Client: The target is a pirin-like C-terminal cupin domain-containing protein from Burkholderia multivorans: MPIVPLPGGGRIGVIAGACRGRTGPVTCVGAADIWDIALPLRASMPLPADAGDRAAIAVVDGRVRINGKLDVHPMHLVVFARAGHDASIDALAPSTLVFLRVRSARPARNGAWTSGAENLR

The starting design is an 88-residue minibinder: MSEEELKVYPLVNPEFIRRLRELFVRKMGAVKVDKSHLPMIEERIAVVEAQIEAMEAEGDPYLEHIVVLAKFLLAELERMRDELRRQA

The predicted pose of the binder on its target:
Amino acid sequence: MPIVPLPGGGRIGVIAGACRGRTGPVTCVGAADIWDIALPLRASMPLPADAGDRAAIAVVDGRVRINGKLDVHPMHLVVFARAGHDASIDALAPSTLVFLRVRSARPARNGAWTSGAENLR
Amino acid sequence: MSEEELKVYPLVNPEFIRRLRELFVRKMGAVKVDKSHLPMIEERIAVVEAQIEAMEAEGDPYLEHIVVLAKFLLAELERMRDELRRQA
């Protein structure tokens, strides 16, 4: 399982995903991602969500703030709108997250990213 | 695109589902809870049940894996609730 360190601290374990045509141990059909995310206190990361993608994040433990506004407590599921925007995730406590994204076959919009520092394409 | 909307996609892949379940059960199983958490857990169950109902009503095939994730969360919350109730 690939581990991707995050610039702001923390890490992403890639369980499944089509990152640069390479995936974690699960072969995904139709371009789905499963990320095991660990964020220390005050870590920040973007989560990509292109238009047409459906995405969700489960906050298993800890607490995060999404887009500077929505505080998400443990054992909570956030389902992102279909319109897709880059989400900003800030850890308010050491947090364990599970991210799931199902990518559309529709044309991708610019701005999608696979990890924090590389999201500027 | 319309043909993709008519299919039950391989997005509901058994290997993908198994790995998602394993990850989520492991992560949730590591969360420490006690009886003081019981009201919060019961509230979360109600919220997740409503989320599942809403997503299923949309009929969007792109939500199928997300519904599965939500059902795994619900199952783990129910396990926690039942365990805490036994401690009463």
């Amino acid at each position: 399982m690939p581990i991707v360190p995050l610039p702001g601290g923390g890490r992403i374990g890639v369980i499944a995903g089509a990152c640069r045509g390479r995936t974690g141990p699960v072969t995904c059909v139709g371009a789905a991602d499963i990320w095991d995310i660990a964020l220390p206190l005050r870590a920040s990361m973007p989560l990509p969500a292109d238009a047409g993608d459906r995405a969700a994040i489960a906050v298993v433990d800890g607490r995060v703030r999404i887009n500077g506004k929505l505080d998400v407590h443990p054992m909570h599921l956030v389902v992102f709108a279909r319109a897709g925007h880059d989400a900003s995730i800030d850890a308010l406590a050491p947090s364990t997250l599970v991210f799931l994204r199902v990518r559309s076959a529709r044309p991708a919009r610019n701005g999608a990213w696979t990890s924090g520092a590389e999201n500027l394409r | 695109m319309s043909e993709e909307e008519l299919k039950v996609y391989p997005l509901v892949n058994p290997e993908f589902i198994r790995r998602l379940r394993e990850l989520f059960v492991r992560k949730m199983g590591a969360v420490k809870v006690d009886k003081s958490h019981l009201p919060m857990i019961e509230e979360r169950i109600a919220v997740v049940e409503a989320q599942i109902e809403a997503m299923e009503a949309e009929g969007d095939p792109y939500l199928e894996h997300i519904v599965v994730l939500a059902k795994f969360l619900l199952a783990e919350l129910e396990r926690m609730r039942d365990e805490l109730r036994r401690q009463a």

How does it sit?

Consultant: All structures and binding effects here are computed predictions, not laboratory measurements. The binder lays helices 2, 3 and 4 across largely hydrophobic target strands. Its Phe16 rests against target Cys28, Ile34 and Leu100, and its Ile66 against target Arg54, Ala55, Ala56, Val79 and Leu100. Salt bridges link binder Lys27 to target Asp36, and binder Glu58 and Asp60 to target Arg54.

Client: With that as the working design, what happens to affinity on changing binder Leu73 to Trp?

Consultant: Predicted affinity falls sharply. Leucine touches target Met75, while tryptophan also reaches Ala58, Val60 and His76. However, binder Phe24 loses target Val60 and binder Leu69 loses target Leu77, suggesting that the bulky ring crowds its neighbours.

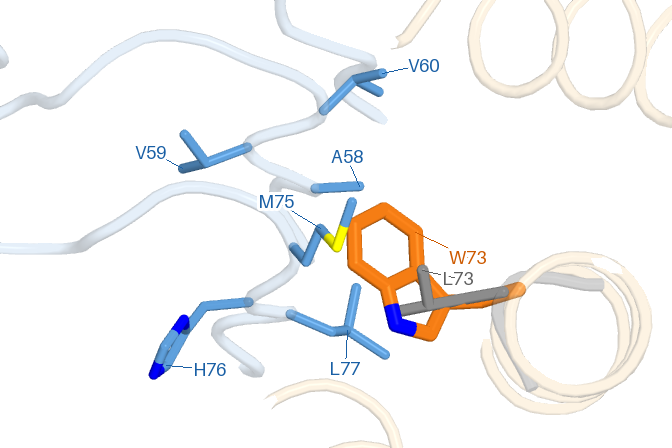
Leu73 to Trp near target Val60, Met75 and His76, with the old side chain gray, the new orange and target residues blue. Throughout, dashed lines are the polar contacts of just the one model drawn; the text follows the consensus of the predictions, so the two can differ.

Client: Does Ile66 to Val give better affinity than the working design has?

Consultant: No, predicted affinity is far poorer. The variant cannot be placed reliably. Valine is just one carbon smaller, so the patch around target Ala56, Val79 and Leu100 may demand a close fit.

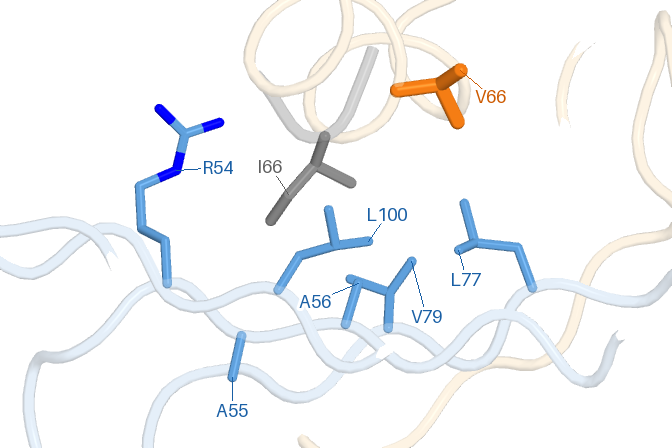
Ile66 to Val beside target Ala56, Val79 and Leu100.

Client: Tell me whether combining Phe16 to His, Leu23 to Ile and Lys27 to Leu improves affinity.

Consultant: No, modelled affinity drops steeply, leaving the binding geometry uncertain. These helix 2 substitutions make a packing ring more polar, reshape the side chain against target Val98 and remove the charge paired with target Asp36. None can be blamed individually.

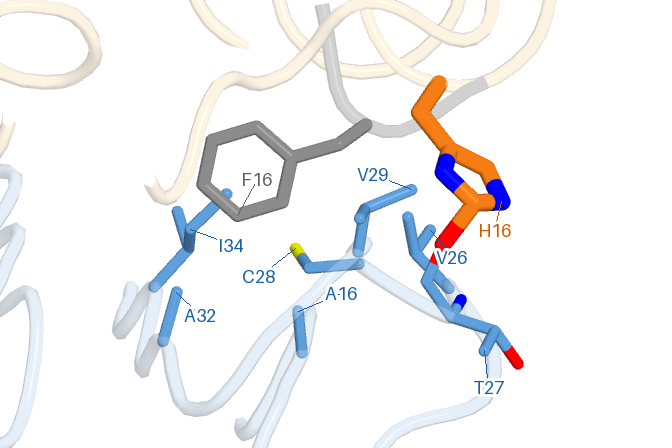
Phe16 to His near target Val26, Cys28 and Ile34.

Client: What happens to affinity with Glu15 to Trp?

Consultant: It is predicted to fall sharply. Glutamate only grazes target Val26, and the variant has no dependable placement, so the contacts do not explain the loss.

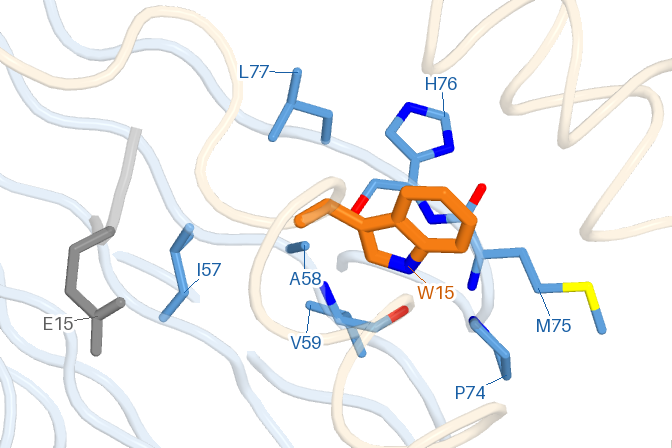
Glu15 to Trp, overlaid on the earlier design's pose, with target Ala58, Met75 and His76.

Client: Do Lys27 to Arg, Arg44 to Phe and Ile66 to Glu together give better affinity?

Consultant: No, computed affinity is far poorer, with no trustworthy arrangement. Phenylalanine cannot keep arginine's hydrogen bonds to target His76 and the Pro74 backbone, and glutamate brings charge to a mostly nonpolar patch. Either could hurt, but this step isolates no substitution.

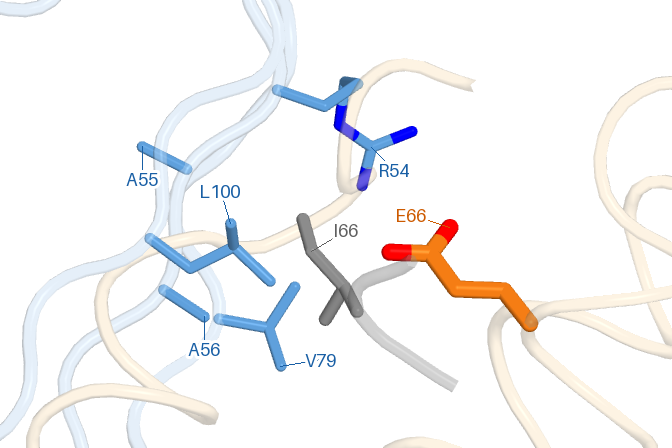
Ile66 to Glu, overlaid on the earlier design's pose, near target Arg54, Val79 and Leu100.

Client: Tell me whether Ile66 to Ala improves affinity.

Consultant: No, expected affinity drops greatly, and the pose is again unresolved. A methyl group probably cannot fill isoleucine's space between target Ala56, Val79 and Leu100, consistent with the valine result.

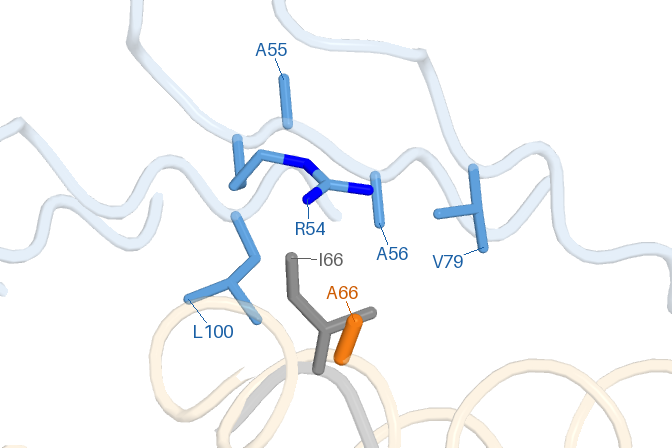
Ile66 to Ala facing target Ala56, Val79 and Leu100.

Client: What does Val8 to Asn do to affinity?

Consultant: Predicted affinity rises, and Asn8 enters the working design. Neither residue holds a target contact from this helix 1 position, and binder Phe16 and Phe24 actually lose some packing. The contacts leave the gain unexplained.

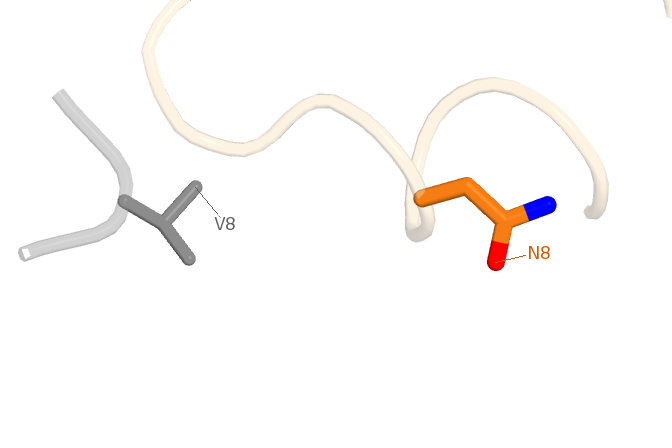
Val8 to Asn, with the old binder overlaid on the new pose and no target residue close enough to draw.

Client: Does Leu11 to Lys give better affinity than this working design has?

Consultant: No, modelled affinity is about equal, so leucine stays. In this design the loop leucine only brushes target Val29, and lysine makes no lasting contact, so little seems at stake.

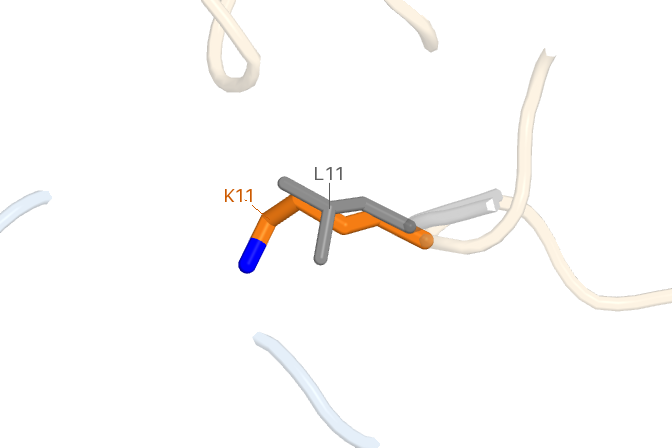
Leu11 to Lys, with no target residue near enough to show.

Client: Tell me whether binder Leu77 to Lys improves affinity.

Consultant: No, predicted affinity drops sharply. Lysine still lies against target Met75 and adds a hydrogen bond to its backbone. Other contacts appear too, but binder Phe24 loses target Val98 and binder Val31 loses target Val60. The additions may not repay lost packing and a charge beside a nonpolar side chain.

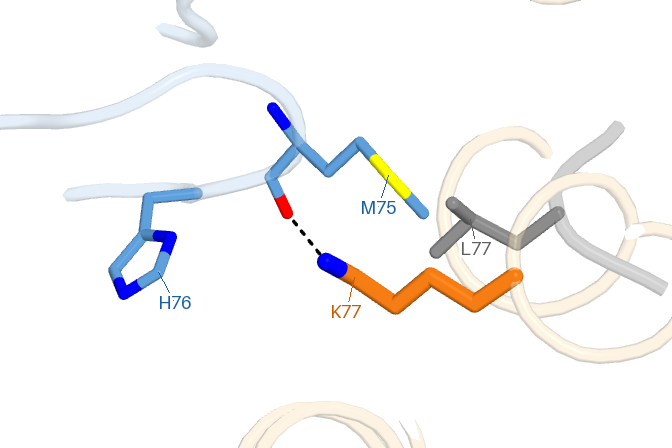
Binder Leu77 to Lys beside target Met75 and His76.

Client: What happens to affinity with Asn13 to Ile?

Consultant: Computed affinity holds steady, and asparagine stays. This loop position trades a hydrogen bond to the backbone of target Thr27 for packing against Val29, apparently an even exchange.

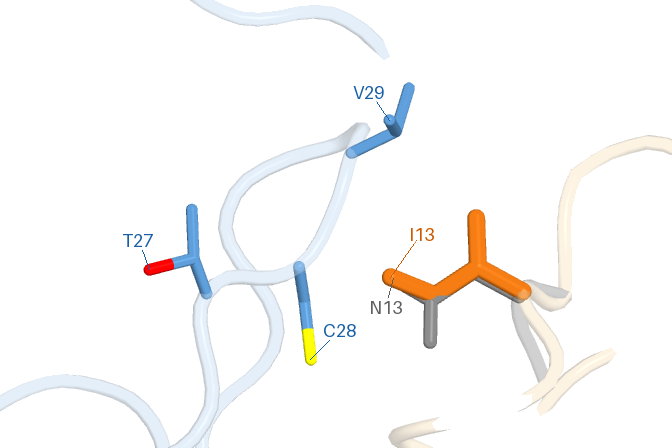
Asn13 to Ile near target Thr27, Cys28 and Val29.

Client: Does Arg19 to Ala give better affinity?

Consultant: Yes, predicted affinity is better, and Ala19 is carried forward. Alanine keeps the contact with target Val26 but gives up Ile15. Binder Asn13 gains packing against target Cys28 and Val29 and a hydrogen bond to the Val29 backbone. Trimming the long arginine may let these loops settle together.

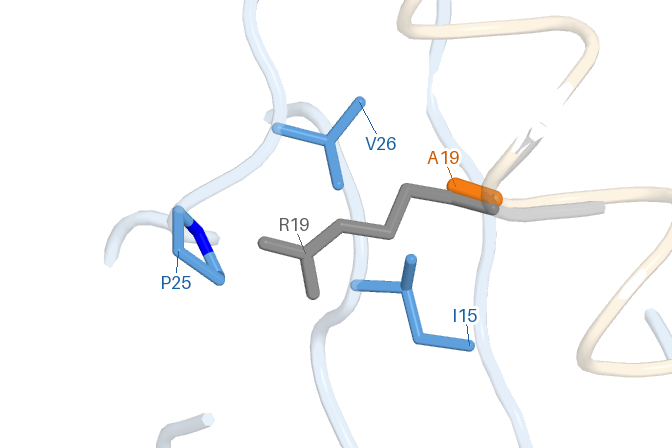
Arg19 to Ala near target Ile15, Pro25 and Val26.

Client: Tell me whether Pro61 to Asp improves affinity.

Consultant: No, expected affinity is steady, so proline remains. Neither residue engages the target consistently from this spot early in helix 4, which may explain the tolerance.

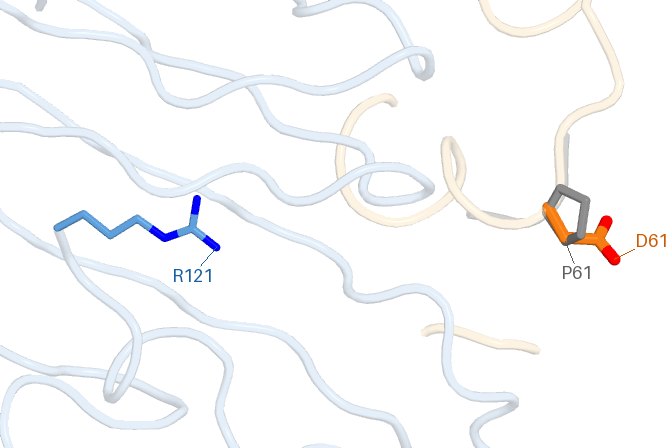
Pro61 to Asp with target Arg121.

Client: What happens with Leu11 to Lys now that Ala19 is present?

Consultant: Modelled affinity again holds steady, and leucine stays. Both side chains merely skim target Val29. Binder Tyr62 gains a hydrogen bond to the backbone of target Ala105, without evident benefit.

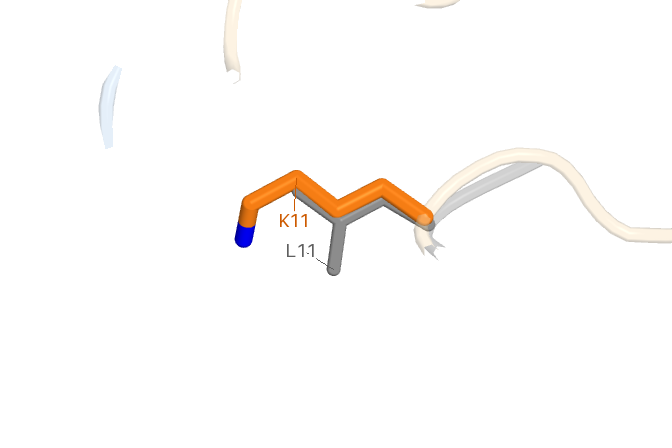
Leu11 to Lys, with no target residue within drawing distance.

Client: Do Leu20 to Ala, Arg44 to Lys and Asp60 to Gly together give better affinity?

Consultant: No, predicted affinity is poorer. Alanine loses target Ile34, and glycine loses the salt bridges to target Arg54 and Arg82. Lysine still touches target Met75 and hydrogen bonds to His76, but no longer packs against that histidine. Any of these losses could contribute.

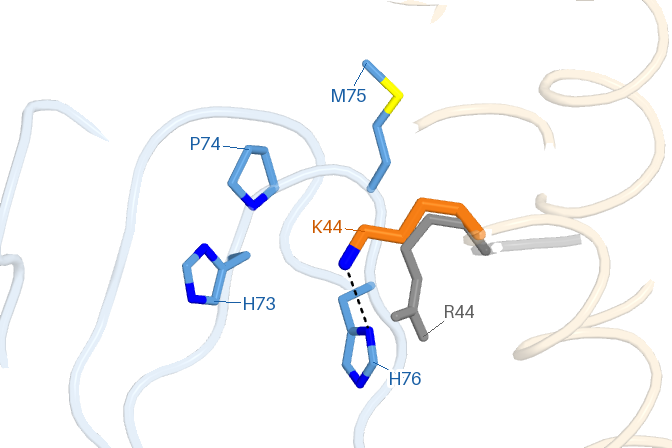
Arg44 to Lys near target Pro74, Met75 and His76.

Client: Tell me whether Arg26 to Asn improves affinity.

Consultant: No, computed affinity drops. Arginine on helix 2 forms a salt bridge with target Asp36, whereas the shorter, neutral asparagine finds no stable partner. That charge pair probably matters.

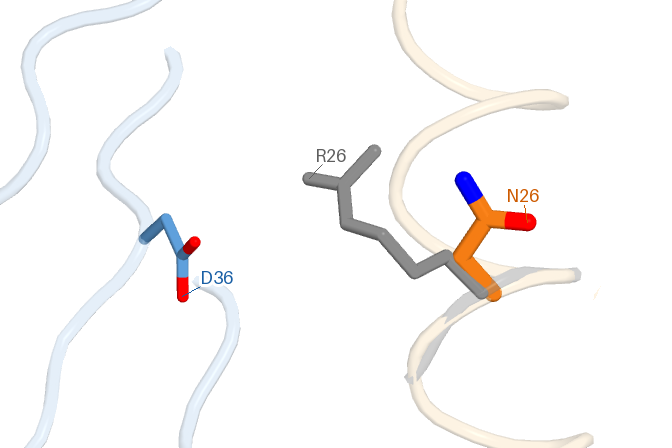
Arg26 to Asn opposite target Asp36.

Client: What does Tyr62 to Arg do to affinity?

Consultant: Predicted affinity holds steady, so tyrosine remains. Arginine keeps the packing against target Arg54 and Val102, loses Ser104 and hydrogen bonds to the Gly52 backbone. Repulsion from target Arg54, and binder Asp60 losing its bridge to target Arg82, may offset that bond.

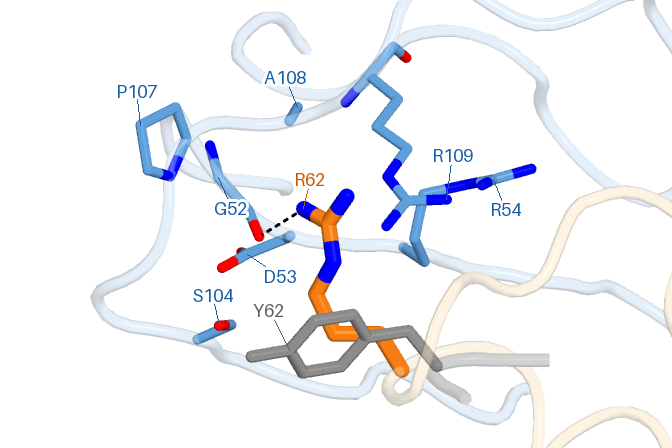
Tyr62 to Arg near target Gly52, Arg54 and Ser104.

Client: Does Glu58 to Asp give better affinity?

Consultant: No, expected affinity is about equal, and glutamate stays. The shorter acid on helix 3 loses the salt bridge to target Arg54, perhaps tolerably because binder Asp60 still pairs with that arginine.

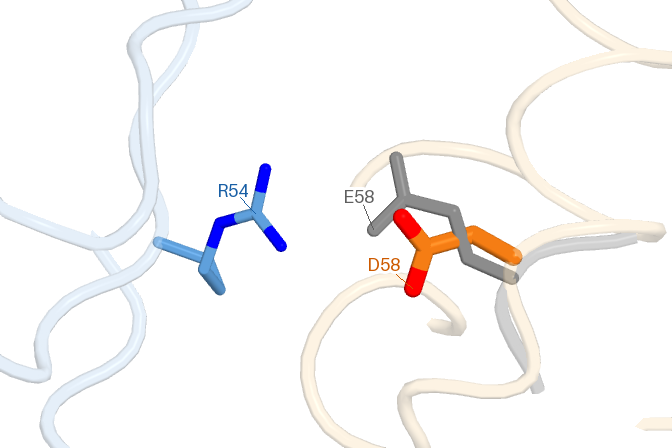
Glu58 to Asp beside target Arg54.

Client: Tell me whether combining Leu11 to Lys, Asn13 to Thr and Phe24 to Met improves affinity.

Consultant: Yes, predicted affinity improves, and all three are kept. Lysine still only grazes target Val29. Threonine rests against Val29 but lacks asparagine's backbone hydrogen bonds and Cys28 contact, while methionine keeps target Val98 and loses Ala58. Elsewhere, binder Glu5 gains a hydrogen bond to target Ser104, and binder Pro10 meets target Val102. The binder may seat itself better, though no single substitution can take the credit.

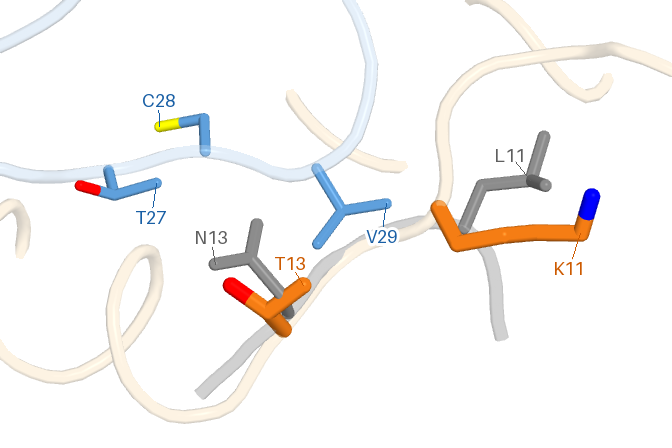
Asn13 to Thr and Leu11 to Lys with target Thr27, Cys28 and Val29.

Client: Which design is best overall?

Consultant: The one carrying Val8 to Asn, Leu11 to Lys, Asn13 to Thr, Arg19 to Ala and Phe24 to Met. It is predicted to bind far better than the start, with a confidently modelled interface.

Its sequence is: MSEEELKNYPKVTPEFIRALRELMVRKMGAVKVDKSHLPMIEERIAVVEAQIEAMEAEGDPYLEHIVVLAKFLLAELERMRDELRRQA

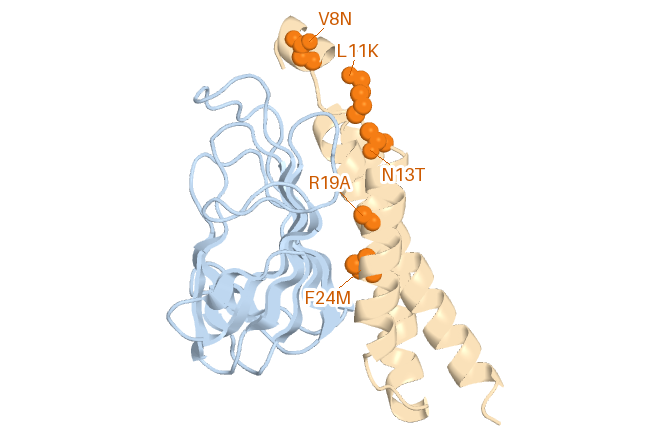
The final complex, with the target pale blue, the binder pale orange and side chains differing from the start as orange spheres.

Client: What does this target want from a binder?

Consultant: The predictions favor a closely fitted hydrophobic centre. Binder Ile66 is the clearest case, since even valine fares far worse against the patch around target Ala56, Val79 and Leu100. Near target Met75, they prefer leucine to bulky tryptophan at binder position 73 and to charged lysine at 77. Binder Phe16, Leu20 and Leu23 extend the nonpolar face, though their substitutions come only in groups.

Around that centre, the predictions favor complementary charges, especially binder Arg26 facing target Asp36. Binder Lys27 at Asp36, Asp60 at target Arg54 and Arg82, and Arg44 hydrogen bonding to target His76 also look worth keeping, again on grouped evidence. Binder positions 11, 13, 58, 61 and 62 tolerate the substitutions tried.

They also favor small alanine at binder position 19 and polar asparagine at 8, along with Lys11, Thr13 and Met24 as a set. They argue against tryptophan at 15, and against adding contacts at the expense of existing hydrophobic packing.